# Designing a nanobody against a Rhodobiaceae Tat pathway signal sequence domain protein

The target is the Tat pathway signal sequence domain protein from a Rhodobiaceae bacterium: MTRAYAFSQRLLRSCCVWLALAGVQNSASAGERQLAIELNAAQAVETGCRVSFLIRNAMESEIGAAVFEVAVIGKDGRVSALIRLDFGRLPKNKSRVRQFDLAGKGCGDVGRILLNDVAECSGDGLTPDVCLDALAVSARGDIAFDL

The starting nanobody, numbered sequentially along its chain: EVQLLESGGGLVQAGDSLRLSCAASGRTVSINLVGWFRQAPGKEREFVAAINWSGGSTYYADSVKGRFTISRDNAKNTVYLQMNSLKPEDTAIYYCAASSYLTLGGPPPEKRYDYWGQGTQVTVSS

Backbone model:
């Protein structure tokens, strides 16, 4: 084995060490979305518009009472209701489906639902502001659901 | 703010009918449901009936089912309680109340009613 072999192996080791020091790991997304709410469906019913929410509590504790204030906004852009959705108890690390009948003639006039505020969010280490900061909202279908 | 004004109370005989009205005014976008509660002398206030503001779903206490009917006039922002076949035990102050809450599986509990009227007396004599 020649001296040239040993020299090229030393250079390769030096290059690998430098590449290993170049990485900066970005932290995971700040403000983890630990309370996920999806507007999963909307269905016209005799009593109005039945909205189905899929909600997952990935907070560190059970939410004993979860209440969200929403603005129901028509396709004309006007606020037609400013109401509180009472999701009740949300066990830790569990998904639930919650359904509400919004007032109106079916779903046709509903343009968007704005999650306006967290009215209640009770539990160990939980406040309305903590839960508001942890919200992740999404929608399926034609009705927007946002913050 | 929401303001509720009851009317229609009075003195009637057992077996008579009476219609209560509750007129809502102010920021009515905050109303999801309107209900009636009553309080007899020496008793706790109790739920009577409720109606969703726009959807028309109705709820009744067992003690009034079949005798009382709750309804709404959309044009007047008014909820009515038609009370038929009145009994002496229906004697109470009747309160109109409004809730901004949607709850699971029925009308909200009493603590979830944000707005209250002054009440109207209903007296049913034998």
């Amino acid at each position: 084995m020649t001296r040239a072999y040993a020299f090229s192996q030393r250079l390769l080791r030096s290059c690998c060490v430098w590449l290993a020091l170049a990485g900066v790991q970005n932290s995971a997304s700040a403000g983890e979305r630990q309370l996920a709410i999806e507007l999963n469906a909307a269905q016209a019913v005799e009593t109005g518009c039945r909205v189905s929410f899929l909600i997952r509590n990935a907070m560190e504790s059970e939410i004993g009472a979860a209440v969200f204030e929403v603005a129901v906004i028509g396709k004309d852009g006007r606020v037609s209701a400013l109401i509180r959705l009472d999701f009740g108890r949300l066990p830790k690390n569990k998904s639930r489906v919650r359904q509400f009948d919004l007032a109106g003639k079916g779903c046709g006039d509903v343009g968007r639902i704005l999650l306006n505020d967290v009215a209640e969010c009770s539990g160990d280490g939980l406040t309305p502001d903590v839960c508001l900061d942890a919200l992740a909202v999404s929608a399926r279908g034609d009705i927007a659901f946002d913050l | 703010e929401v303001q509720l004004l009851e009317s229609g109370g009075g003195l009637v005989q057992a077996g008579d009918s009476l219609r209560l009205s509750c007129a809502a005014s102010g920021r009515t976008v905050s109303i999801n449901l309107v209900g009636w509660f009553r309080q007899a002398p020496g008793k706790e206030r109790e739920f009577v009936a409720a109606i969703n503001w726009s959807g028309g779903s109705t709820y009744y206490a067992d003690s009034v089912k079949g005798r009382f009917t709750i309804s709404r006039d959309n044009a007047k922002n008014t909820v009515y309680l038609q009370m038929n076949s009145l009994k002496p035990e229906d004697t109470a102050i009747y309160y109109c109340a409004a809730s901004s809450y949607l709850t699971l599986g029925g009308p909200p509990p009493e603590k979830r009613y944000d707005y209250w009227g002054q009440g109207t007396q209903v007296t049913v004599s034998s």

Every structure and every shift in binding described here is a computed prediction, with no measurement behind it.

1. The first design makes the change L104P in the nanobody's CDR3 loop and ranks about level with the starting sequence, which remains the reference, the best design so far. Leu104 only grazes the target's Gln99, whereas proline rests against the target's Phe100. The binder's Asn32 also settles against the target's Ile83, but these added contacts bring no clear advantage.

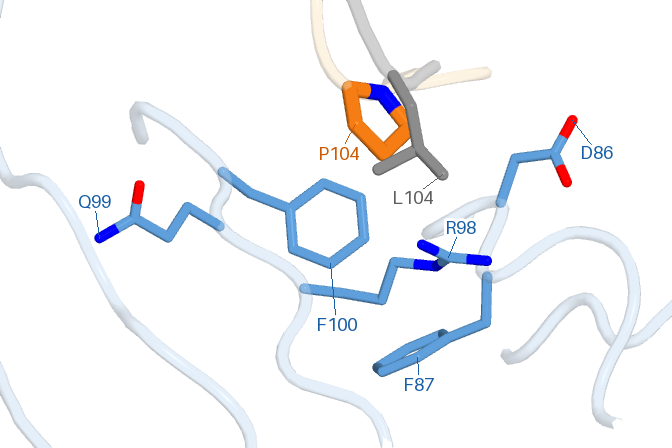
L104P, with the old side chain in gray, the new one in orange and target residues, including Gln99 and Phe100, in blue. Only one of the repeated predictions is pictured each time, with dashes for its possible hydrogen bonds; the discussion ignores those that don't recur across predictions.

2. L102I, also in CDR3, is predicted to strengthen binding, and this design becomes the reference. Like leucine, isoleucine lies against the target's Ile83, Leu85 and Phe100, and its backbone hydrogen-bonds to the backbone of the target's Arg84 and Asp86. Since the partners are the same, contacts alone do not explain the gain. Isoleucine branches close to the backbone and favors an extended shape, which may suit pairing with this target strand.

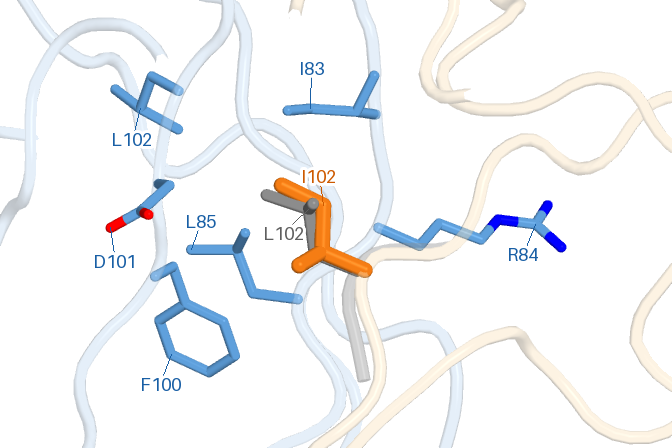
L102I among the target's Ile83, Arg84, Leu85 and Phe100.

3. With G105R in CDR3, the design is predicted to bind far more weakly. Neither glycine nor arginine keeps a stable contact with the target, so the cause may lie within the loop. Glycine can take backbone angles that other residues find costly, and CDR3 may need that freedom here.

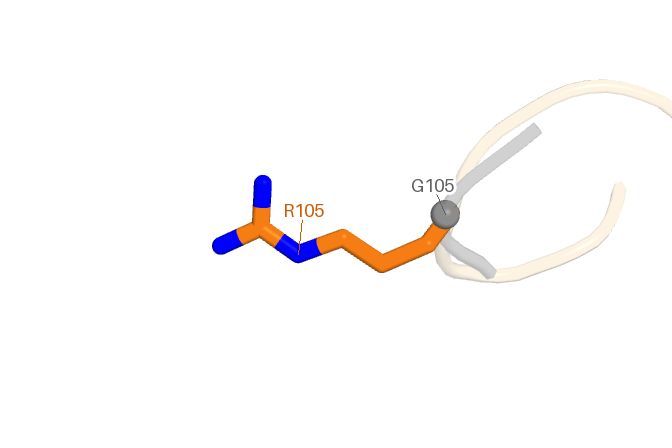
G105R, with no target residue near enough to be shown.

4. L104P returns, now alongside Ile102, and predicted binding is essentially unchanged. In this reference, Leu104 leans on the target's Arg98 and Phe100, and proline keeps only the Phe100 contact. A stiffer loop might offset the loss, but with no net benefit, leucine stays.

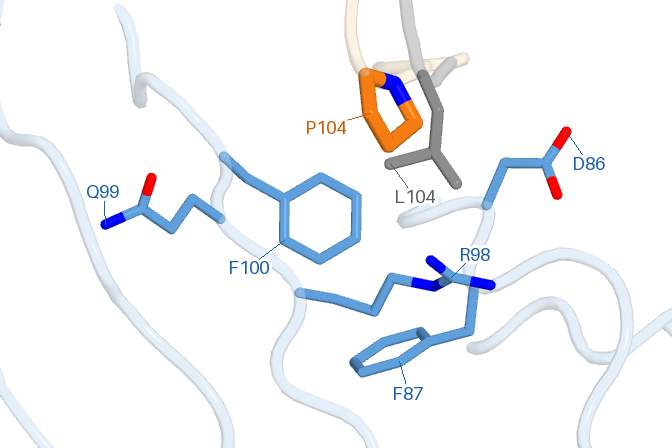
L104P in the Ile102 background, near the target's Arg98 and Phe100.

5. S100D in CDR3 ranks far worse than the reference. Ser100 makes a main-chain hydrogen bond with the target's Arg84, while the aspartate design cannot be placed reliably on the target. A negative charge near arginine might look attractive, but aspartate is costly to strip of water and tends to disfavor strands. Either property could upset the backbone pairing.

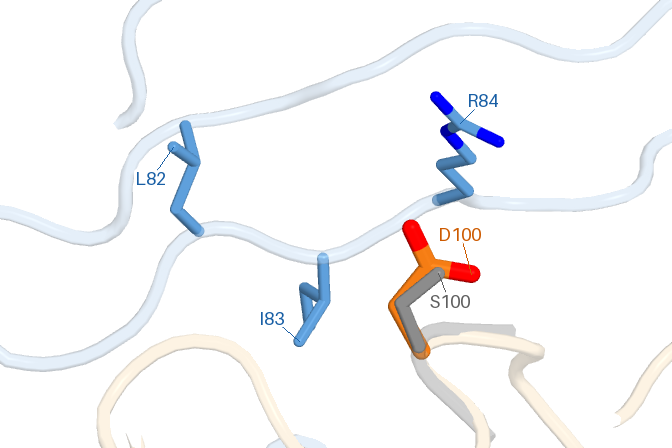
S100D overlaid on the reference pose, beside the target's Leu82, Ile83 and Arg84.

6. R112I, later in CDR3, is predicted to diminish binding sharply. Arg112 forms salt bridges with the target's Asp86 and Glu120, and with isoleucine no dependable binding arrangement emerges. A short hydrocarbon side chain has neither the reach nor the charge to engage these acidic residues, which probably accounts for the drop.

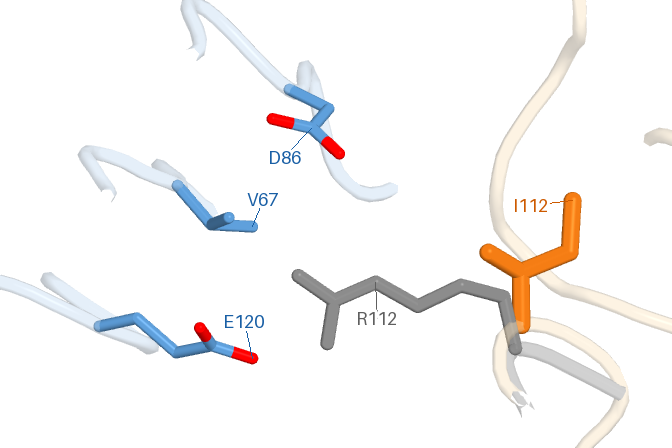
R112I overlaid on the reference pose, with the target's Val67, Asp86 and Glu120.

7. S100G leaves predicted binding about where it was, and the reference keeps serine. Glycine preserves the main-chain hydrogen bond to the target's Arg84. That the side chain can go at so little cost suggests that this position works mainly through its backbone.

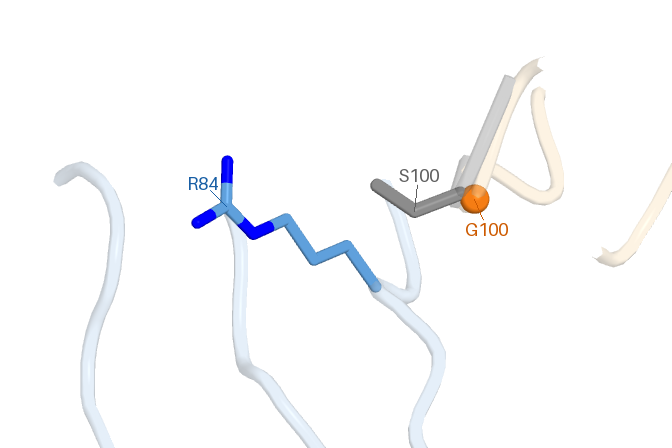
S100G next to the target's Arg84.

8. The CDR3 change Y101L is predicted to weaken binding greatly. Tyr101 lies against the target's Val67 and Arg84 and hydrogen-bonds to that arginine. Leucine touches the target's Arg84 and Asp86, giving up Val67 and the hydrogen bond, and the binder's Arg112 loses its salt bridge to Asp86. Arg84 gains a hydrogen bond from the binder's Ser100 and a salt bridge from its Asp114, but these evidently do not compensate. Tyrosine may both grip the target and help organize nearby charges.

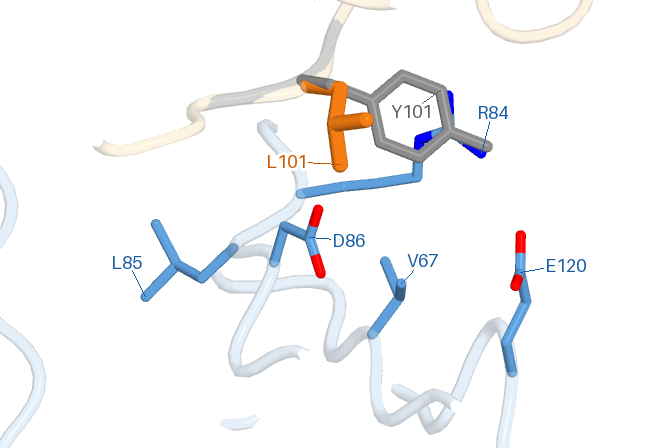
Y101L with the target's Val67, Arg84, Asp86 and Glu120.

9. The design carrying R112Y ranks far worse. Where arginine pairs with the target's Asp86 and Glu120, tyrosine leaves the whole placement of the nanobody uncertain. It is large and can donate a hydrogen bond, but like isoleucine it is neutral. Together, the two changes point to positive charge as the likely requirement.

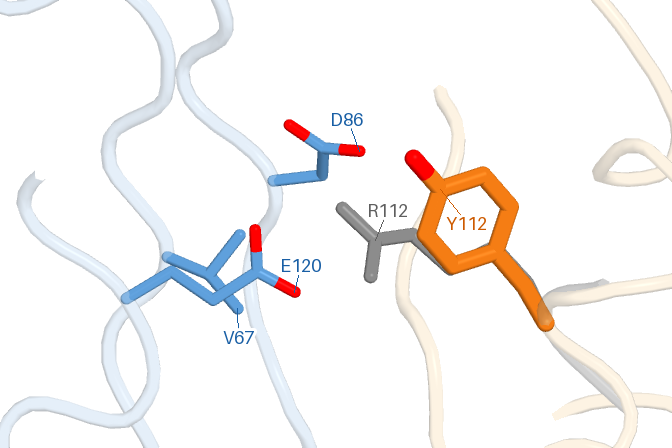
R112Y overlaid on the reference pose, near the target's Val67, Asp86 and Glu120.

10. V29F, in CDR1, ranks on a par with the reference and is not carried forward. Val29 sits against the target's Ser80 and Ala81 and makes a backbone hydrogen bond with its Leu82. Phenylalanine keeps that bond and shifts its packing to Ala81 and Leu82, apparently an even trade.

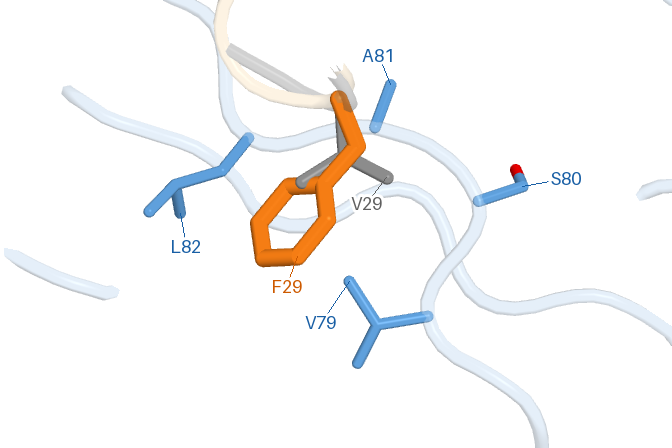
V29F along the target's Ser80, Ala81 and Leu82.

11. V29W is predicted to bind more weakly. Tryptophan retains the backbone bond to the target's Leu82 and spreads over its Val79, Ala81 and Leu82, while leaving Ser80. Touching more of the target does not help here, perhaps because the bulky double ring fits awkwardly beside the paired backbones.

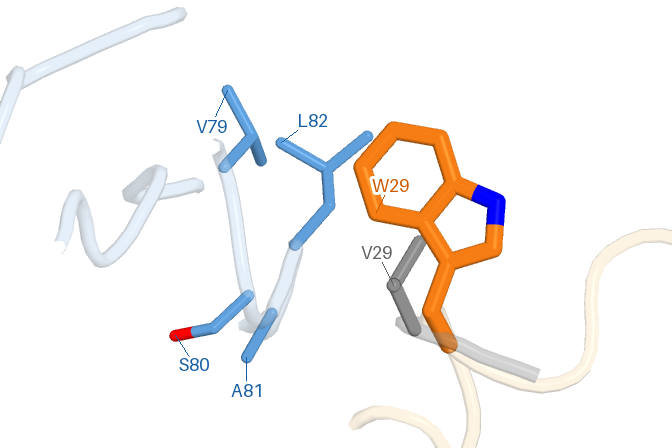
V29W beside the target's Val79, Ser80, Ala81 and Leu82.

12. S100T is predicted to diminish binding. The main-chain hydrogen bond with the target's Arg84 survives, so the contacts offer no direct explanation. With glycine tolerated and both threonine and aspartate disfavored, a reasonable inference is that there is little room for anything larger than serine.

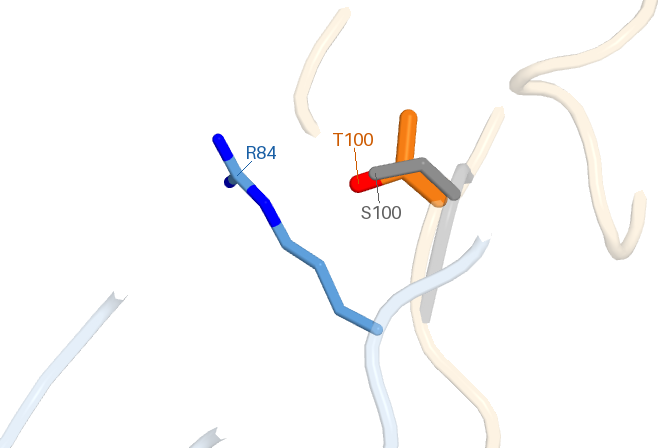
S100T and the target's Arg84.

13. T103N in CDR3 is predicted to boost binding, and it joins Ile102 in the new reference. Threonine presses against the target's Asp86, whereas asparagine only brushes it. Elsewhere, the binder's Leu104 exchanges the target's Phe100 for Asp86, and the binder's Asp114 gains a salt bridge with the target's Arg84. The benefit may be indirect: asparagine is comfortable in turns and could let the loop settle differently.

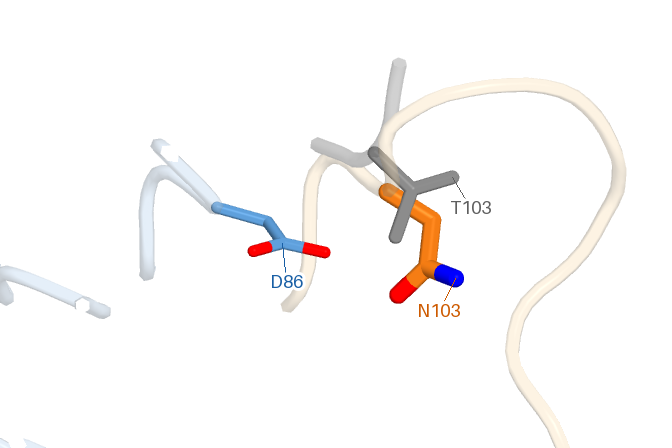
T103N beside the target's Asp86.

14. L104P, tried now with Asn103 in place, ranks worse. Leucine in this reference contacts the target's Asp86 and Arg98, and proline holds on to Asp86 alone. In the earlier backgrounds, where the same change is neutral, proline has the target's Phe100 to rest on. The lack of that support may matter here, a reminder that the effect of a change can depend on its neighbors.

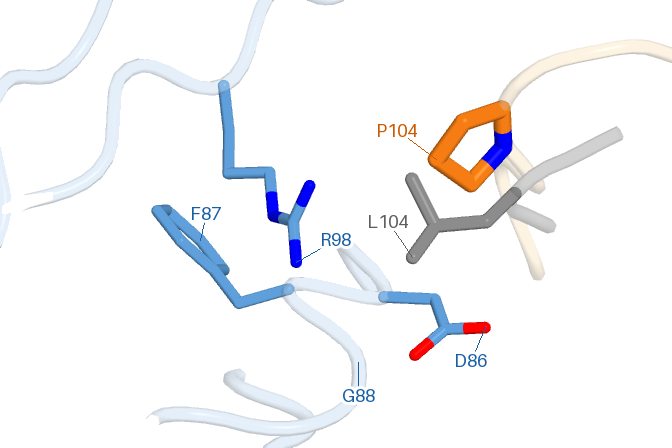
L104P in the Asn103 background, with the target's Asp86, Phe87, Gly88 and Arg98.

15. N103L is predicted to weaken binding. Leucine makes fuller contact with the target's Asp86 than asparagine does, but the binder's Leu104 leaves Asp86 and Arg98 for the target's Gln99. Closer packing at position 103 thus seems to come at the expense of the neighbor's placement.

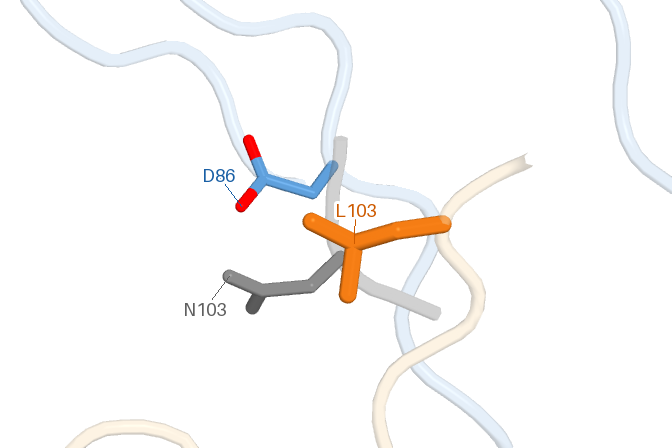
N103L next to the target's Asp86.

16. With V29L, the nanobody is predicted to bind more weakly. Leucine keeps the backbone bond to the target's Leu82 and the contact with its Ser80, but loses Ala81, and the binder's Leu104 also slips off the target's Asp86. Valine's compact shape may simply fit this stretch well, though size cannot be the whole story, since phenylalanine is tolerated in the earlier reference.

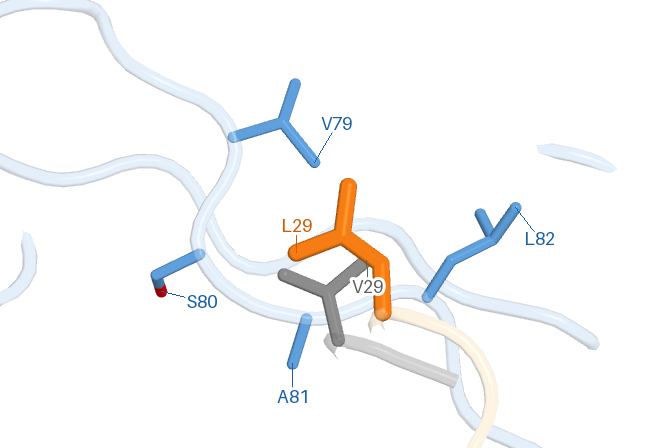
V29L along the target's Val79, Ser80, Ala81 and Leu82.

17. N32D in CDR1 ranks far worse. Both asparagine and aspartate merely skim the target's Ile83, yet contacts shift across the interface. The binder's Val29 loses the target's Ser80, its Ile102 loses the backbone bond to the target's Asp86, and its Asn52 replaces Ser54 against the target's Ala103. Because the two side chains are nearly the same shape, the new negative charge is the likely cause, perhaps because it sits so near a hydrophobic residue.

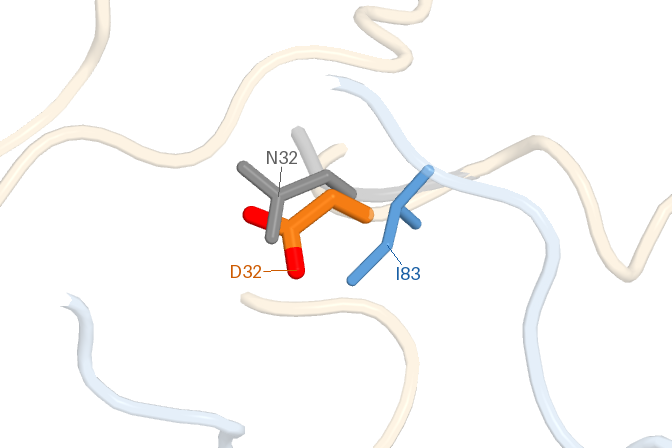
N32D near the target's Ile83.

18. N103S is predicted to diminish binding. Asparagine's light touch on the target's Asp86 gives way to no lasting contact at all. The binder's Ile102 loses its backbone bond to Asp86, and Leu104 comes away from the target's Asp86 and Arg98, although the binder's Asn52 gains contact with the target's Ala103. Being small and polar is apparently not enough: of the residues tried at position 103, only asparagine places Leu104 against Asp86.

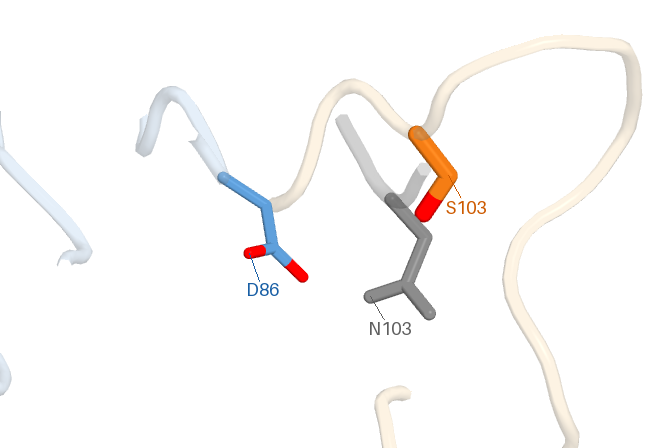
N103S with the target's Asp86.

The best design overall is design 13, which carries L102I and T103N and is predicted to bind far more tightly than the starting nanobody. Its sequence is: EVQLLESGGGLVQAGDSLRLSCAASGRTVSINLVGWFRQAPGKEREFVAAINWSGGSTYYADSVKGRFTISRDNAKNTVYLQMNSLKPEDTAIYYCAASSYINLGGPPPEKRYDYWGQGTQVTVSS

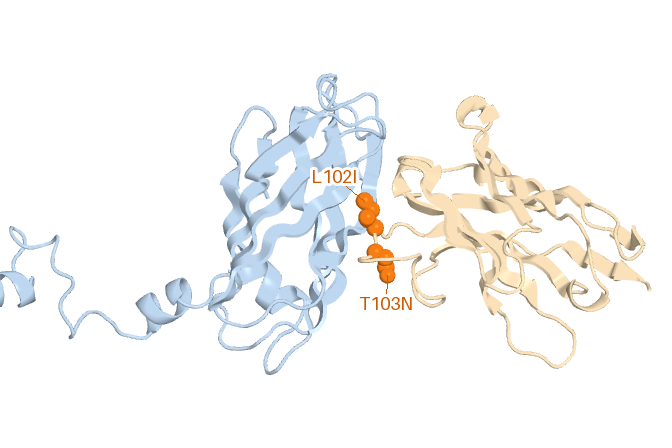
The whole final complex, with the target in pale blue, the binder in pale orange and the side chains changed by L102I and T103N as orange spheres.

The final interface is modelled with confidence, and it suggests that this target wants a binder that pairs with the backbone of its strand from Leu82 to Asp86. The binder's Val29, Ser100 and Ile102 supply those hydrogen bonds. The predictions favor isoleucine at 102, against the hydrophobic patch of the target's Ile83, Leu85 and Phe100, along with serine or glycine at 100 and valine at 29, where phenylalanine is also tolerated.

Around this core, they favor the binder's Tyr101 against the target's Val67 and Arg84, and a positively charged Arg112 facing the target's Asp86 and Glu120. Asparagine at binder position 103 appears to set up the loop, so that Leu104 lies on the target's Asp86 and Arg98 while Asp114 reaches the target's Arg84. In CDR2, Ser54 touches the target's Ala103 and hydrogen-bonds to the backbone of its Thr47, though no design tests that position.

The predictions argue most strongly against a neutral residue at binder position 112, leucine at 101, aspartate at 32 or 100, and arginine in place of Gly105. They also disfavor threonine at 100, tryptophan or leucine at 29, leucine or serine at 103, and proline at 104 once Asn103 is present. Residues that hardly meet the target deserve as much care as those that do, since they may hold the contacting residues in place.